Side-chain swaps in a minibinder against MobC

The target was the plasmid mobilization relaxosome protein MobC, from the Terrabacteria group.

Target sequence: MMKQIKRNMIQVRLTDKQLEEFEKVKNKLNAKNNAAALRKLIEDKKLTSESTQGNITSLIDGYNDLSNKLDALMWDSRNIANSMNQIAHSTNVARKVDPANTETWNWVLKQLQSLFPPIKKMNSMVSELKKQIKESCDGHGSSNV

Starting binder sequence: MIKKIILKLVKKALEALEILEEVEDELEKIDPDFASEERRKERTKRLRKGVEETLKEVMEEED

Predicted complex (target, then binder):
Amino acid sequence: MMKQIKRNMIQVRLTDKQLEEFEKVKNKLNAKNNAAALRKLIEDKKLTSESTQGNITSLIDGYNDLSNKLDALMWDSRNIANSMNQIAHSTNVARKVDPANTETWNWVLKQLQSLFPPIKKMNSMVSELKKQIKESCDGHGSSNV
Amino acid sequence: MIKKIILKLVKKALEALEILEEVEDELEKIDPDFASEERRKERTKRLRKGVEETLKEVMEEED
């Protein structure tokens, strides 16, 4: 036996900036008064929350996919750097005991020296992109709050 | 924009791996045990294949 009666009243104080934004929303909703605007927002938030929750889930899945690709790149750059370090160590040892192949040892070390800066920069760029993705997800996908 | 940066990074990783493969091939000519010891060439080829798979995934997402 339930009729929906509007028996509850809410009173709020807004900053000047909050009032400005509320008036913009009220105009977009074509609401005649503040109470009508608020009731429309509650109804639209229910419908928008369902559609927005689907869109937020899709955005979070996209961020996770990008983060996984960046994790793979980070892992790859670390393994490339590890291989470079192992080869450099072995080459330095070989250069001490096999001077007949000095030209090849020096060529190898030159190739590795040219690769270390771009690999280090790649690692830095991947770390920065992961940070930006995390900040974007936390700022836009914080529906738990 | 982030996908474009990831694509550039993947291409640079592939370039680095090509150079490592050249280095490993030249080292094998001098010391055949170098390339077979610790399976360096096999690891480098697996890394390249993994990076190529990441490249393929990034390019397919642009569709």
């Amino acid at each position: 036996m339930m009729k929906q009666i509007k028996r509850n009243m809410i009173q709020v104080r807004l900053t000047d900036k909050q009032l400005e934004e509320f008036e913009k929303v009220k105009n977009k909703l074509n609401a005649k008064n503040n109470a009508a605007a608020l009731r429309k927002l509650i109804e639209d938030k229910k419908l928008t929350s369902e559609s927005t929750q689907g869109n937020i889930t899709s955005l979070i899945d996209g961020y996770n996919d990008l983060s996984n690709k960046l994790d793979a790149l980070m892992w790859d750059s670390r393994n490339i750097a590890n291989s470079m370090n192992q080869i450099a160590h072995s080459t330095n040892v070989a250069r001490k005991v096999d001077p007949a192949n000095t030209e090849t040892w020096n060529w190898v070390l030159k190739q590795l020296q040219s690769l270390f800066p771009p690999i280090k920069k790649m690692n830095s760029m991947v770390s920065e992109l992961k940070k930006q993705i995390k900040e974007s997800c936390d700022g836009h996908g914080s529906s738990n709050v | 924009m982030i996908k474009k940066i990831i694509l550039k990074l993947v291409k640079k990783a592939l370039e680095a791996l090509e150079i490592l493969e050249e280095v490993e091939d030249e080292l094998e000519k001098i010391d055949p045990d170098f390339a077979s010891e610790e399976r360096r060439k096999e690891r480098t080829k697996r890394l390249r294949k993994g990076v190529e798979e990441t490249l393929k995934e990034v390019m397919e997402e642009e569709d």

All structures here were predicted by computer, and all outcomes were calculated from their interfaces rather than measured.

1. The first design carried the binder swap Glu61Tyr and scored level with the start. In its loop, Glu61 had formed a salt bridge with target Lys69 while lying near the like charge of target Asp65. Tyrosine gave up both and rested against target Leu66, so gains and losses may have cancelled. Binder Phe34 also lost contact with target Ile87. The start remained the best design so far.

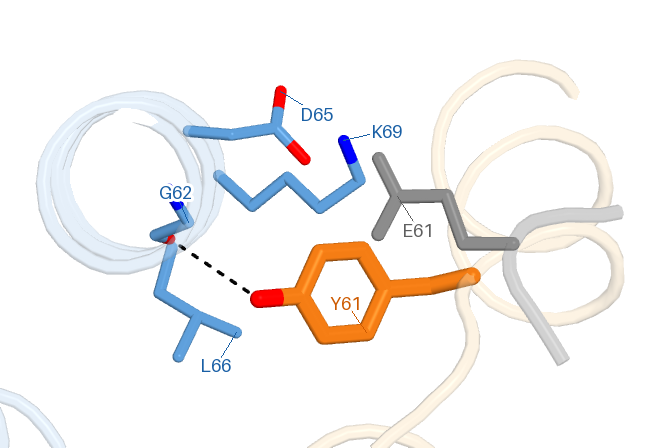
Glu61Tyr, with the old side chain in gray, the new one in orange, and target residues including Asp65, Leu66 and Lys69 in blue. In every panel, a dashed line is a polar contact in that particular model; the text counts only contacts that most of the models share.

2. With Leu20Val and Val23Trp, both in the binder's first helix, predicted affinity fell steeply. Leu20 had touched target Met84, and Val23 had nestled among target Trp107, Val108 and Gln111. The variant could not be placed reliably. A cavity at position 20 or crowding at position 23 could have been responsible, and neither swap was kept.

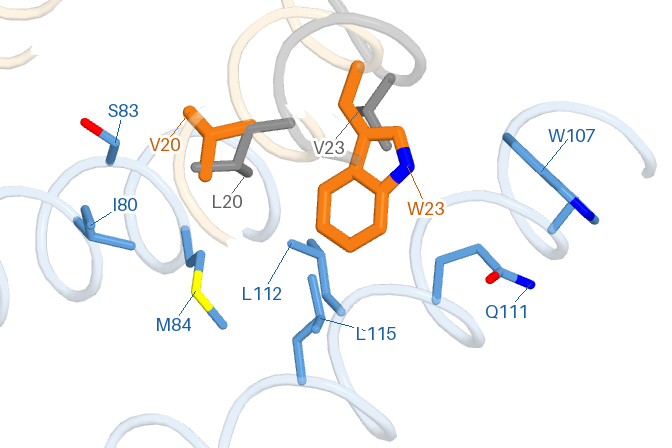
Val23Trp and Leu20Val, with target residues including Met84, Trp107 and Gln111.

3. Ile30Tyr scored far below the start. This first-helix isoleucine had lain against target Asn101, Thr104 and Trp105, where a loop meets a helix. No dependable binding arrangement emerged with tyrosine, whose long, rigid ring perhaps did not fit there.

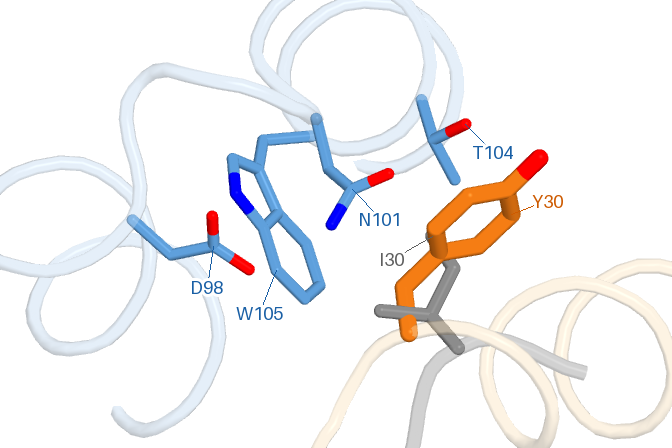
Ile30Tyr laid onto the earlier design's pose, beside target Asp98, Asn101, Thor104 and Trp105.

4. Ala16Val brought a large fall in predicted affinity. The alanine, in the first helix, had only grazed target Leu115 and Ile119, yet adding two methyl groups left the binder's position uncertain. Light contact evidently did not guarantee room for a branched side chain.

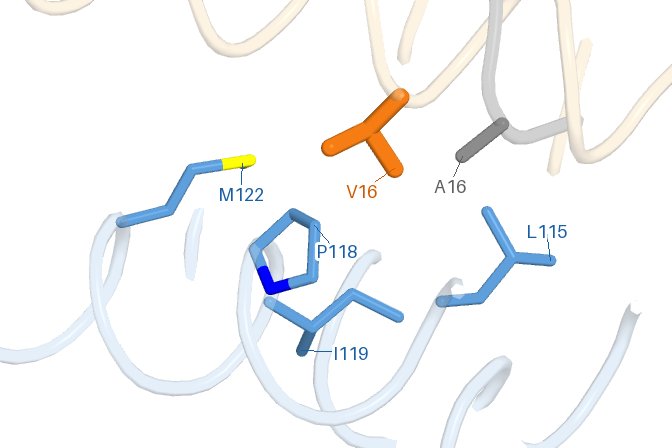
Ala16Val near target Leu115, Pro118, Ile119 and Met122.

5. The design with Leu20Phe also scored far below the start. Leucine had met target Met84, whereas phenylalanine yielded no trustworthy complex. Both are hydrophobic, so shape probably mattered. The smaller valine had fared badly here too, though alongside another swap.

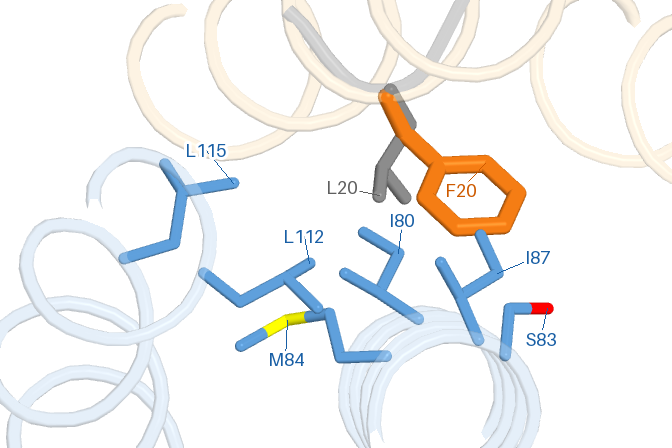
Leu20Phe laid onto the earlier design's pose, among target residues including Ile80, Met84 and Ile87.

6. When Ile2Val, Leu17Phe and Ile19Val were combined, predicted affinity fell sharply. Along the first helix, Ile2 had contacted target Leu66 and Ile133, Leu17 target Ile80, and Ile19 target Leu115. Shortening the isoleucines while enlarging the leucine may have spoiled this hydrophobic fit, but the pose was unresolved and no one swap could be blamed.

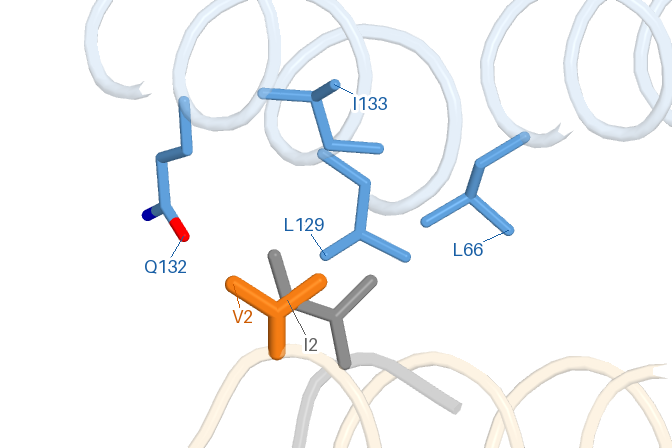
Ile2Val with target Leu66, Leu129, Gln132 and Ile133.

7. Ala16Ile scored far below the start. Alanine's faint contact with target Leu115 and Ile119 again gave way to an uncertain complex. Isoleucine and valine both branch next to the backbone and favor helices less than alanine does, so crowding or a weakened helix could explain both results.

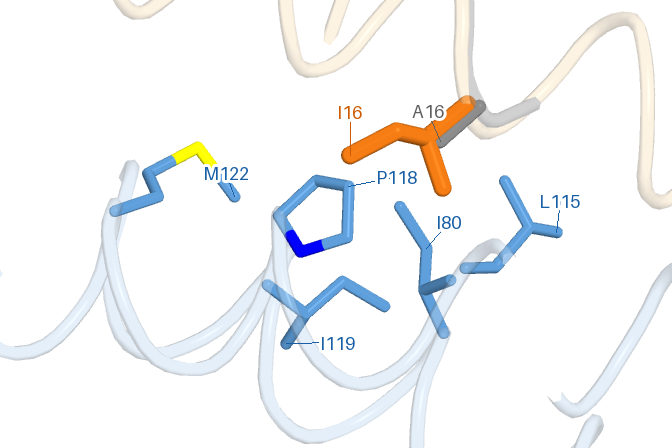
Ala16Ile with target residues including Leu115, Ile119 and Met122.

8. Leu47Gln, in the binder's second helix, sent predicted affinity far down. Leucine had leaned on target Trp75 and Asn79, and the glutamine variant found no convincing placement. Despite the polar residues nearby, this site seemed to prefer a hydrocarbon side chain to an amide.

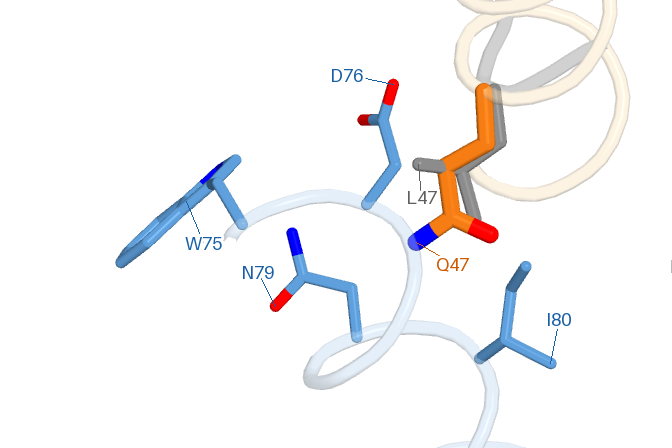
Leu47Gln beside target Trp75, Asp76, Asn79 and Ile80.

9. With Val23Tyr, the design scored far below the start, which was still the best design so far. Valine had fitted against target Trp107, Val108 and Gln111, but no reliable contacts could be assigned to tyrosine. Together with the earlier tryptophan design, this suggested a site too tight for large aromatic rings.

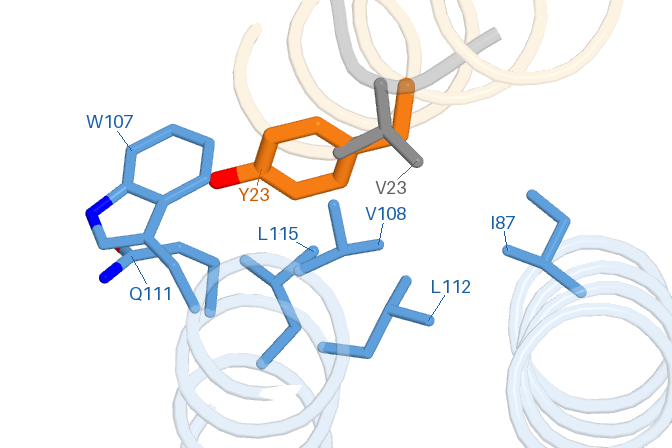
Val23Tyr among target residues including Trp107, Val108 and Gln111.

10. Val10Ile, Leu47Ile and Glu61Tyr were made together, and predicted affinity rose. Ile10 kept valine's contact with target Leu73. Ile47 left target Trp75, held Asn79 and reached Asp76 and the hydrophobic Ile80. Tyr61 traded the salt bridge and the repulsion for a hydrogen bond to target Asp65 and contact with target Leu66. Elsewhere, binder Ile6, Thr54 and Glu57 gained contact with target Leu66, Leu73 and Lys69 respectively, while binder Phe34 and Val58 parted from target Ile87 and Lys69. Since Glu61Tyr alone had been neutral, the rise probably needed at least one of the isoleucines. All three swaps were carried forward.

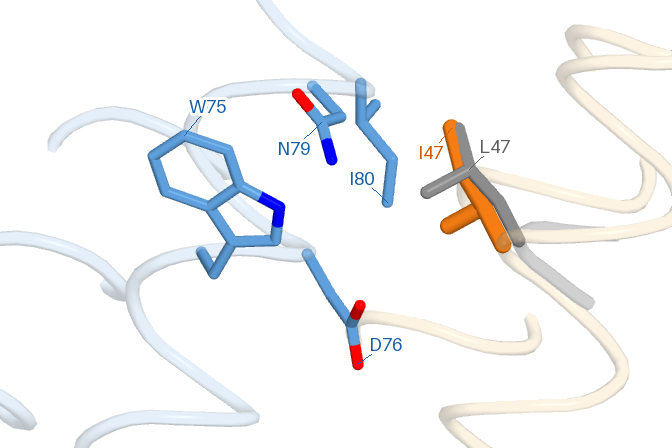
Leu47Ile beside target Trp75, Asp76, Asn79 and Ile80.

11. Ile2Ser with Arg40His left predicted affinity essentially unchanged. Serine lost isoleucine's contact with target Leu66. In the second helix, histidine stayed against target Ile87 but lacked arginine's hydrogen bond to target Ser90. Binder Leu9 gained target Val126, and binder Ile6 lost target Leu70. The missing interactions appeared dispensable or compensated, and the swaps were not kept.

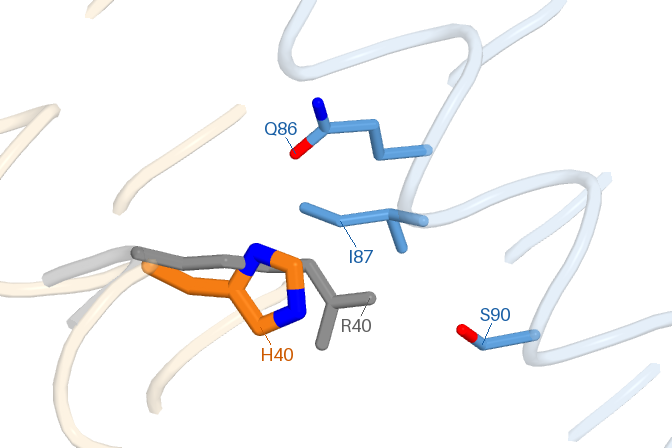
Arg40His near target Gln86, Ile87 and Ser90.

12. The pair Ile6Leu and Val23Ile scored above the best design so far. Leu6 retained target Leu66 but not Leu70. Ile23 preserved valine's contacts with target Trp107, Val108 and Gln111 and extended to Ile87 and Leu112, while binder Ala16 settled against target Ile119. One extra carbon at position 23 plausibly filled hydrophobic space without the bulk of a ring, although neither swap was tested alone. Both were kept.

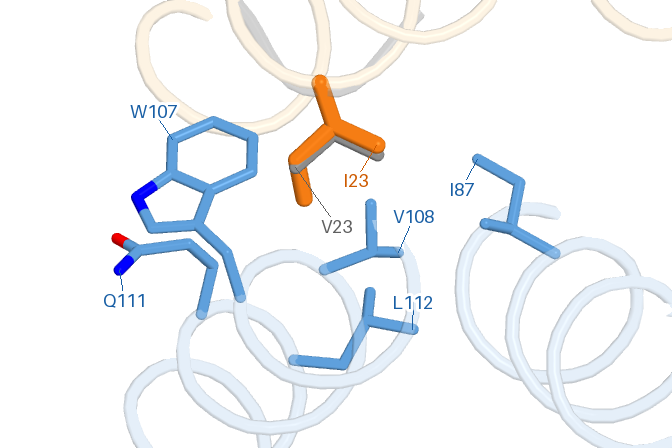
Val23Ile among target Ile87, Trp107, Val108, Gln111 and Leu112.

13. Predicted affinity fell heavily with Ile30Gly, Phe34Asn and Tyr61Trp, and the binder had no well-defined position. Glycine removed the side chain that had covered target Asn101, Thr104 and Trp105, and may have loosened the helix. Asparagine replaced a ring touching target Ser90, and tryptophan replaced the tyrosine hydrogen-bonded to target Asp65. This design could not separate their effects.

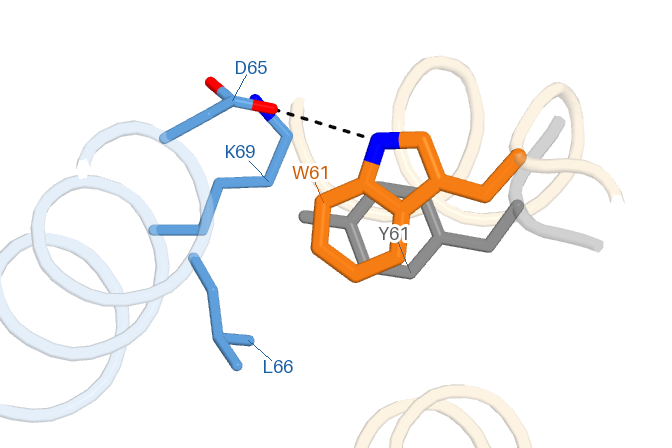
Tyr61Trp beside target Asp65, Leu66 and Lys69.

14. A design combining Leu9Asp, Arg43Lys and Glu57Phe scored far below the best design so far and gave no credible pose. Leu9 had been surrounded by target Leu73, Met122, Met125 and Val126, a hydrophobic setting likely to penalize a charge. Arg43 had hydrogen-bonded to target Gln86, and Glu57 had formed a salt bridge with target Lys69, so their replacement may also have been costly.

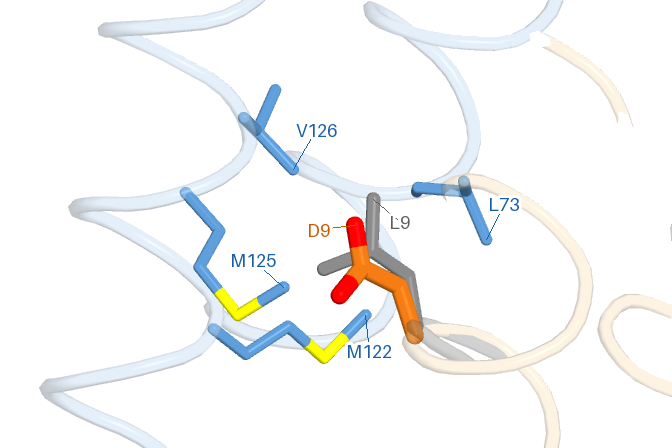
Leu9Asp laid onto the earlier design's pose, among target Leu73, Met122, Met125 and Val126.

15. Ile2Tyr, Leu6Tyr and Ile23Val together scored on a par with the best design so far. Tyr2 kept target Leu66 but lost Leu129, and Val23 no longer reached target Leu112. Tyr6 added a hydrogen bond to the backbone of target Leu66 and contact with target Lys69 and Leu70. Binder Ile47 and Tyr61 also picked up target Asp76 and Leu66 respectively. The gains may have offset the losses, and none of the swaps was adopted.

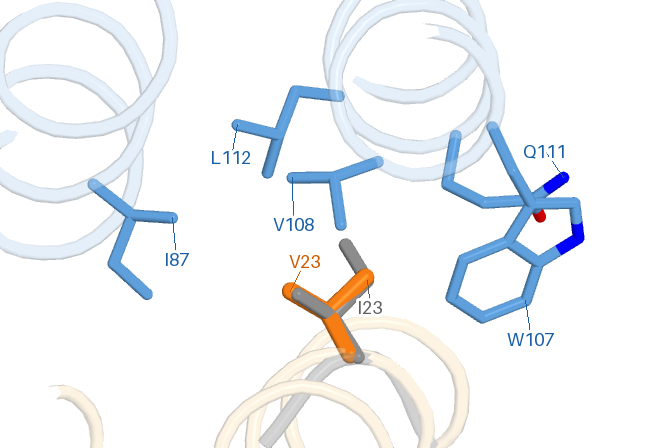
Ile23Val among target Ile87, Trp107, Val108, Gln111 and Leu112.

16. With Lys8Ala, Ile10Lys and Leu17Ser, predicted affinity fell a long way. Position 8 had no stable target contact before or after. Ile10 had brushed target Leu73 and Leu17 had rested on target Ile80, but the binder now shifted, putting Lys10 against target Leu115 and Ser17 just within reach of target Met122. Binder Ile2 and Leu6 left target Leu66, and binder Ala16 left target Ile119. Polar groups on the hydrophobic face probably displaced the helix.

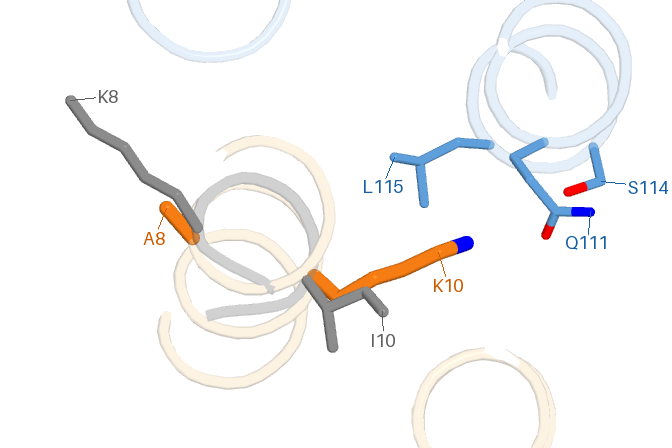
Ile10Lys and Lys8Ala, with the old binder laid onto the new pose, near target Gln111, Ser114 and Leu115.

17. Phe34Asn alone scored above the best design so far and was kept. The loop phenylalanine had touched target Ser90, whereas asparagine made no lasting target contact, and binder Leu27 lost target Val108. These contacts did not explain the rise, though asparagine may simply have suited the loop. The result pointed to Ile30Gly or Tyr61Trp as the likelier trouble in design 13.

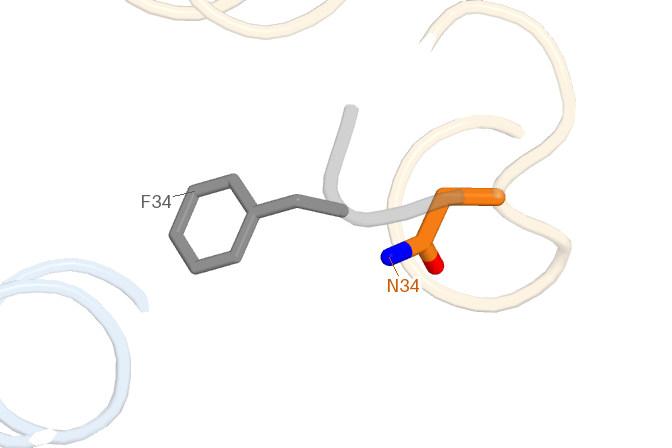
Phe34Asn, with the old binder laid onto the new pose and no target residue close enough to draw.

18. Glu26Lys and Arg40Tyr together produced a steep fall in predicted affinity. The binder adopted a different pose, in which Lys26 kept glutamate's contact with target Trp107 and added Thr104. Where Arg40 had touched target Ile87, Tyr40 lay among target Leu73, Asp76, Ser77, Ile80, Trp105 and Val108. The ring's broad contact apparently did not make up for the arrangement it replaced.

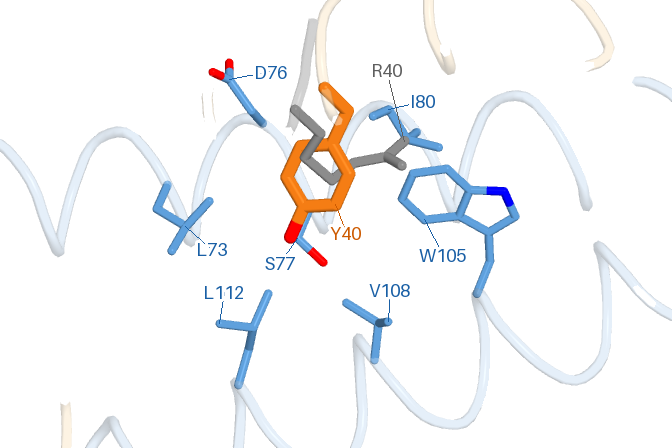
Arg40Tyr, with the old binder laid onto the new pose, among target residues including Leu73, Ile80 and Trp105.

19. Ser36Lys with Asp63Glu scored far below the best design so far. Neither Ser36 in the second helix nor Asp63 at the binder's end had held a consistent target contact, and the variant could not be positioned with confidence. The contacts offered no explanation.

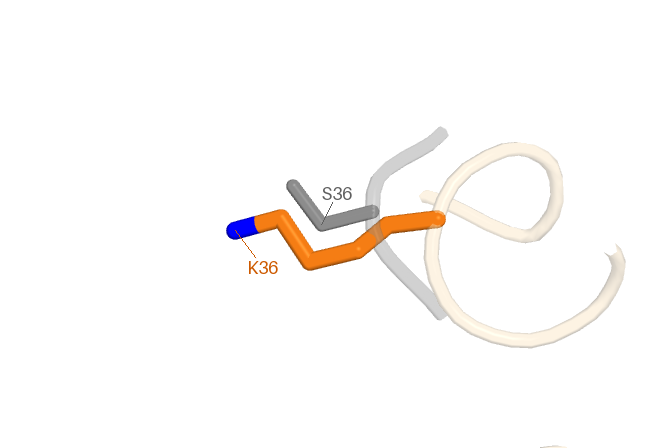
Ser36Lys, with no target residue close enough to draw.

Design 17 was the best overall. It carried Ile6Leu, Val10Ile, Val23Ile, Phe34Asn, Leu47Ile and Glu61Tyr, scored far above the start, and had a confidently predicted interface.

Final binder sequence: MIKKILLKLIKKALEALEILEEIEDELEKIDPDNASEERRKERTKRIRKGVEETLKEVMEYED

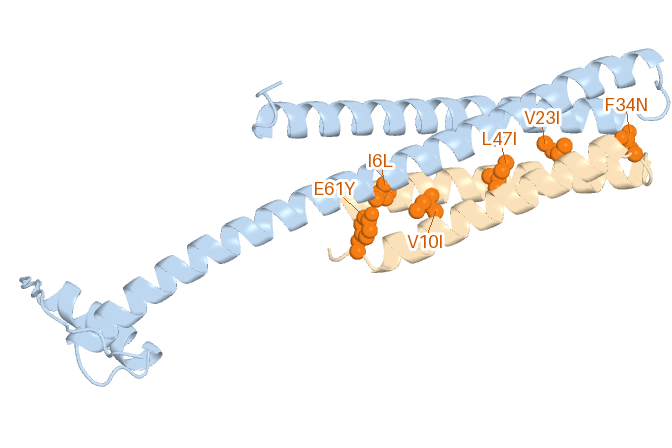
The final complex, with the target in pale blue, the binder in pale orange, and side chains that differ from the start as orange spheres.

The predictions favored a first helix with a largely aliphatic face. Binder Leu9, Ile10, Leu17 and Ile19 covered the target's hydrophobic stretch around Leu73, Ile80, Leu115 and Met122, while binder Ile23, Leu27 and Ile30 met the region around target Trp105 and Trp107. Alanine was preferred at binder position 16 and leucine at 20. Isoleucine at 10, 23 and 47 appeared in improved designs, always with other swaps. Polar pairings came from binder Glu57 with target Lys69 and binder Tyr61 with target Asp65, and asparagine was favored over phenylalanine at loop position 34. Binder positions 2 and 6 seemed comparatively tolerant.

In the binder, the predictions argued against branched side chains at 16, aromatic rings at 20, 23 and 30, and glutamine at 47. On the weaker evidence of combined swaps, they also disfavored charged or polar residues at 9, 10 and 17. Overall they favored small adjustments of hydrophobic shape over large additions of bulk.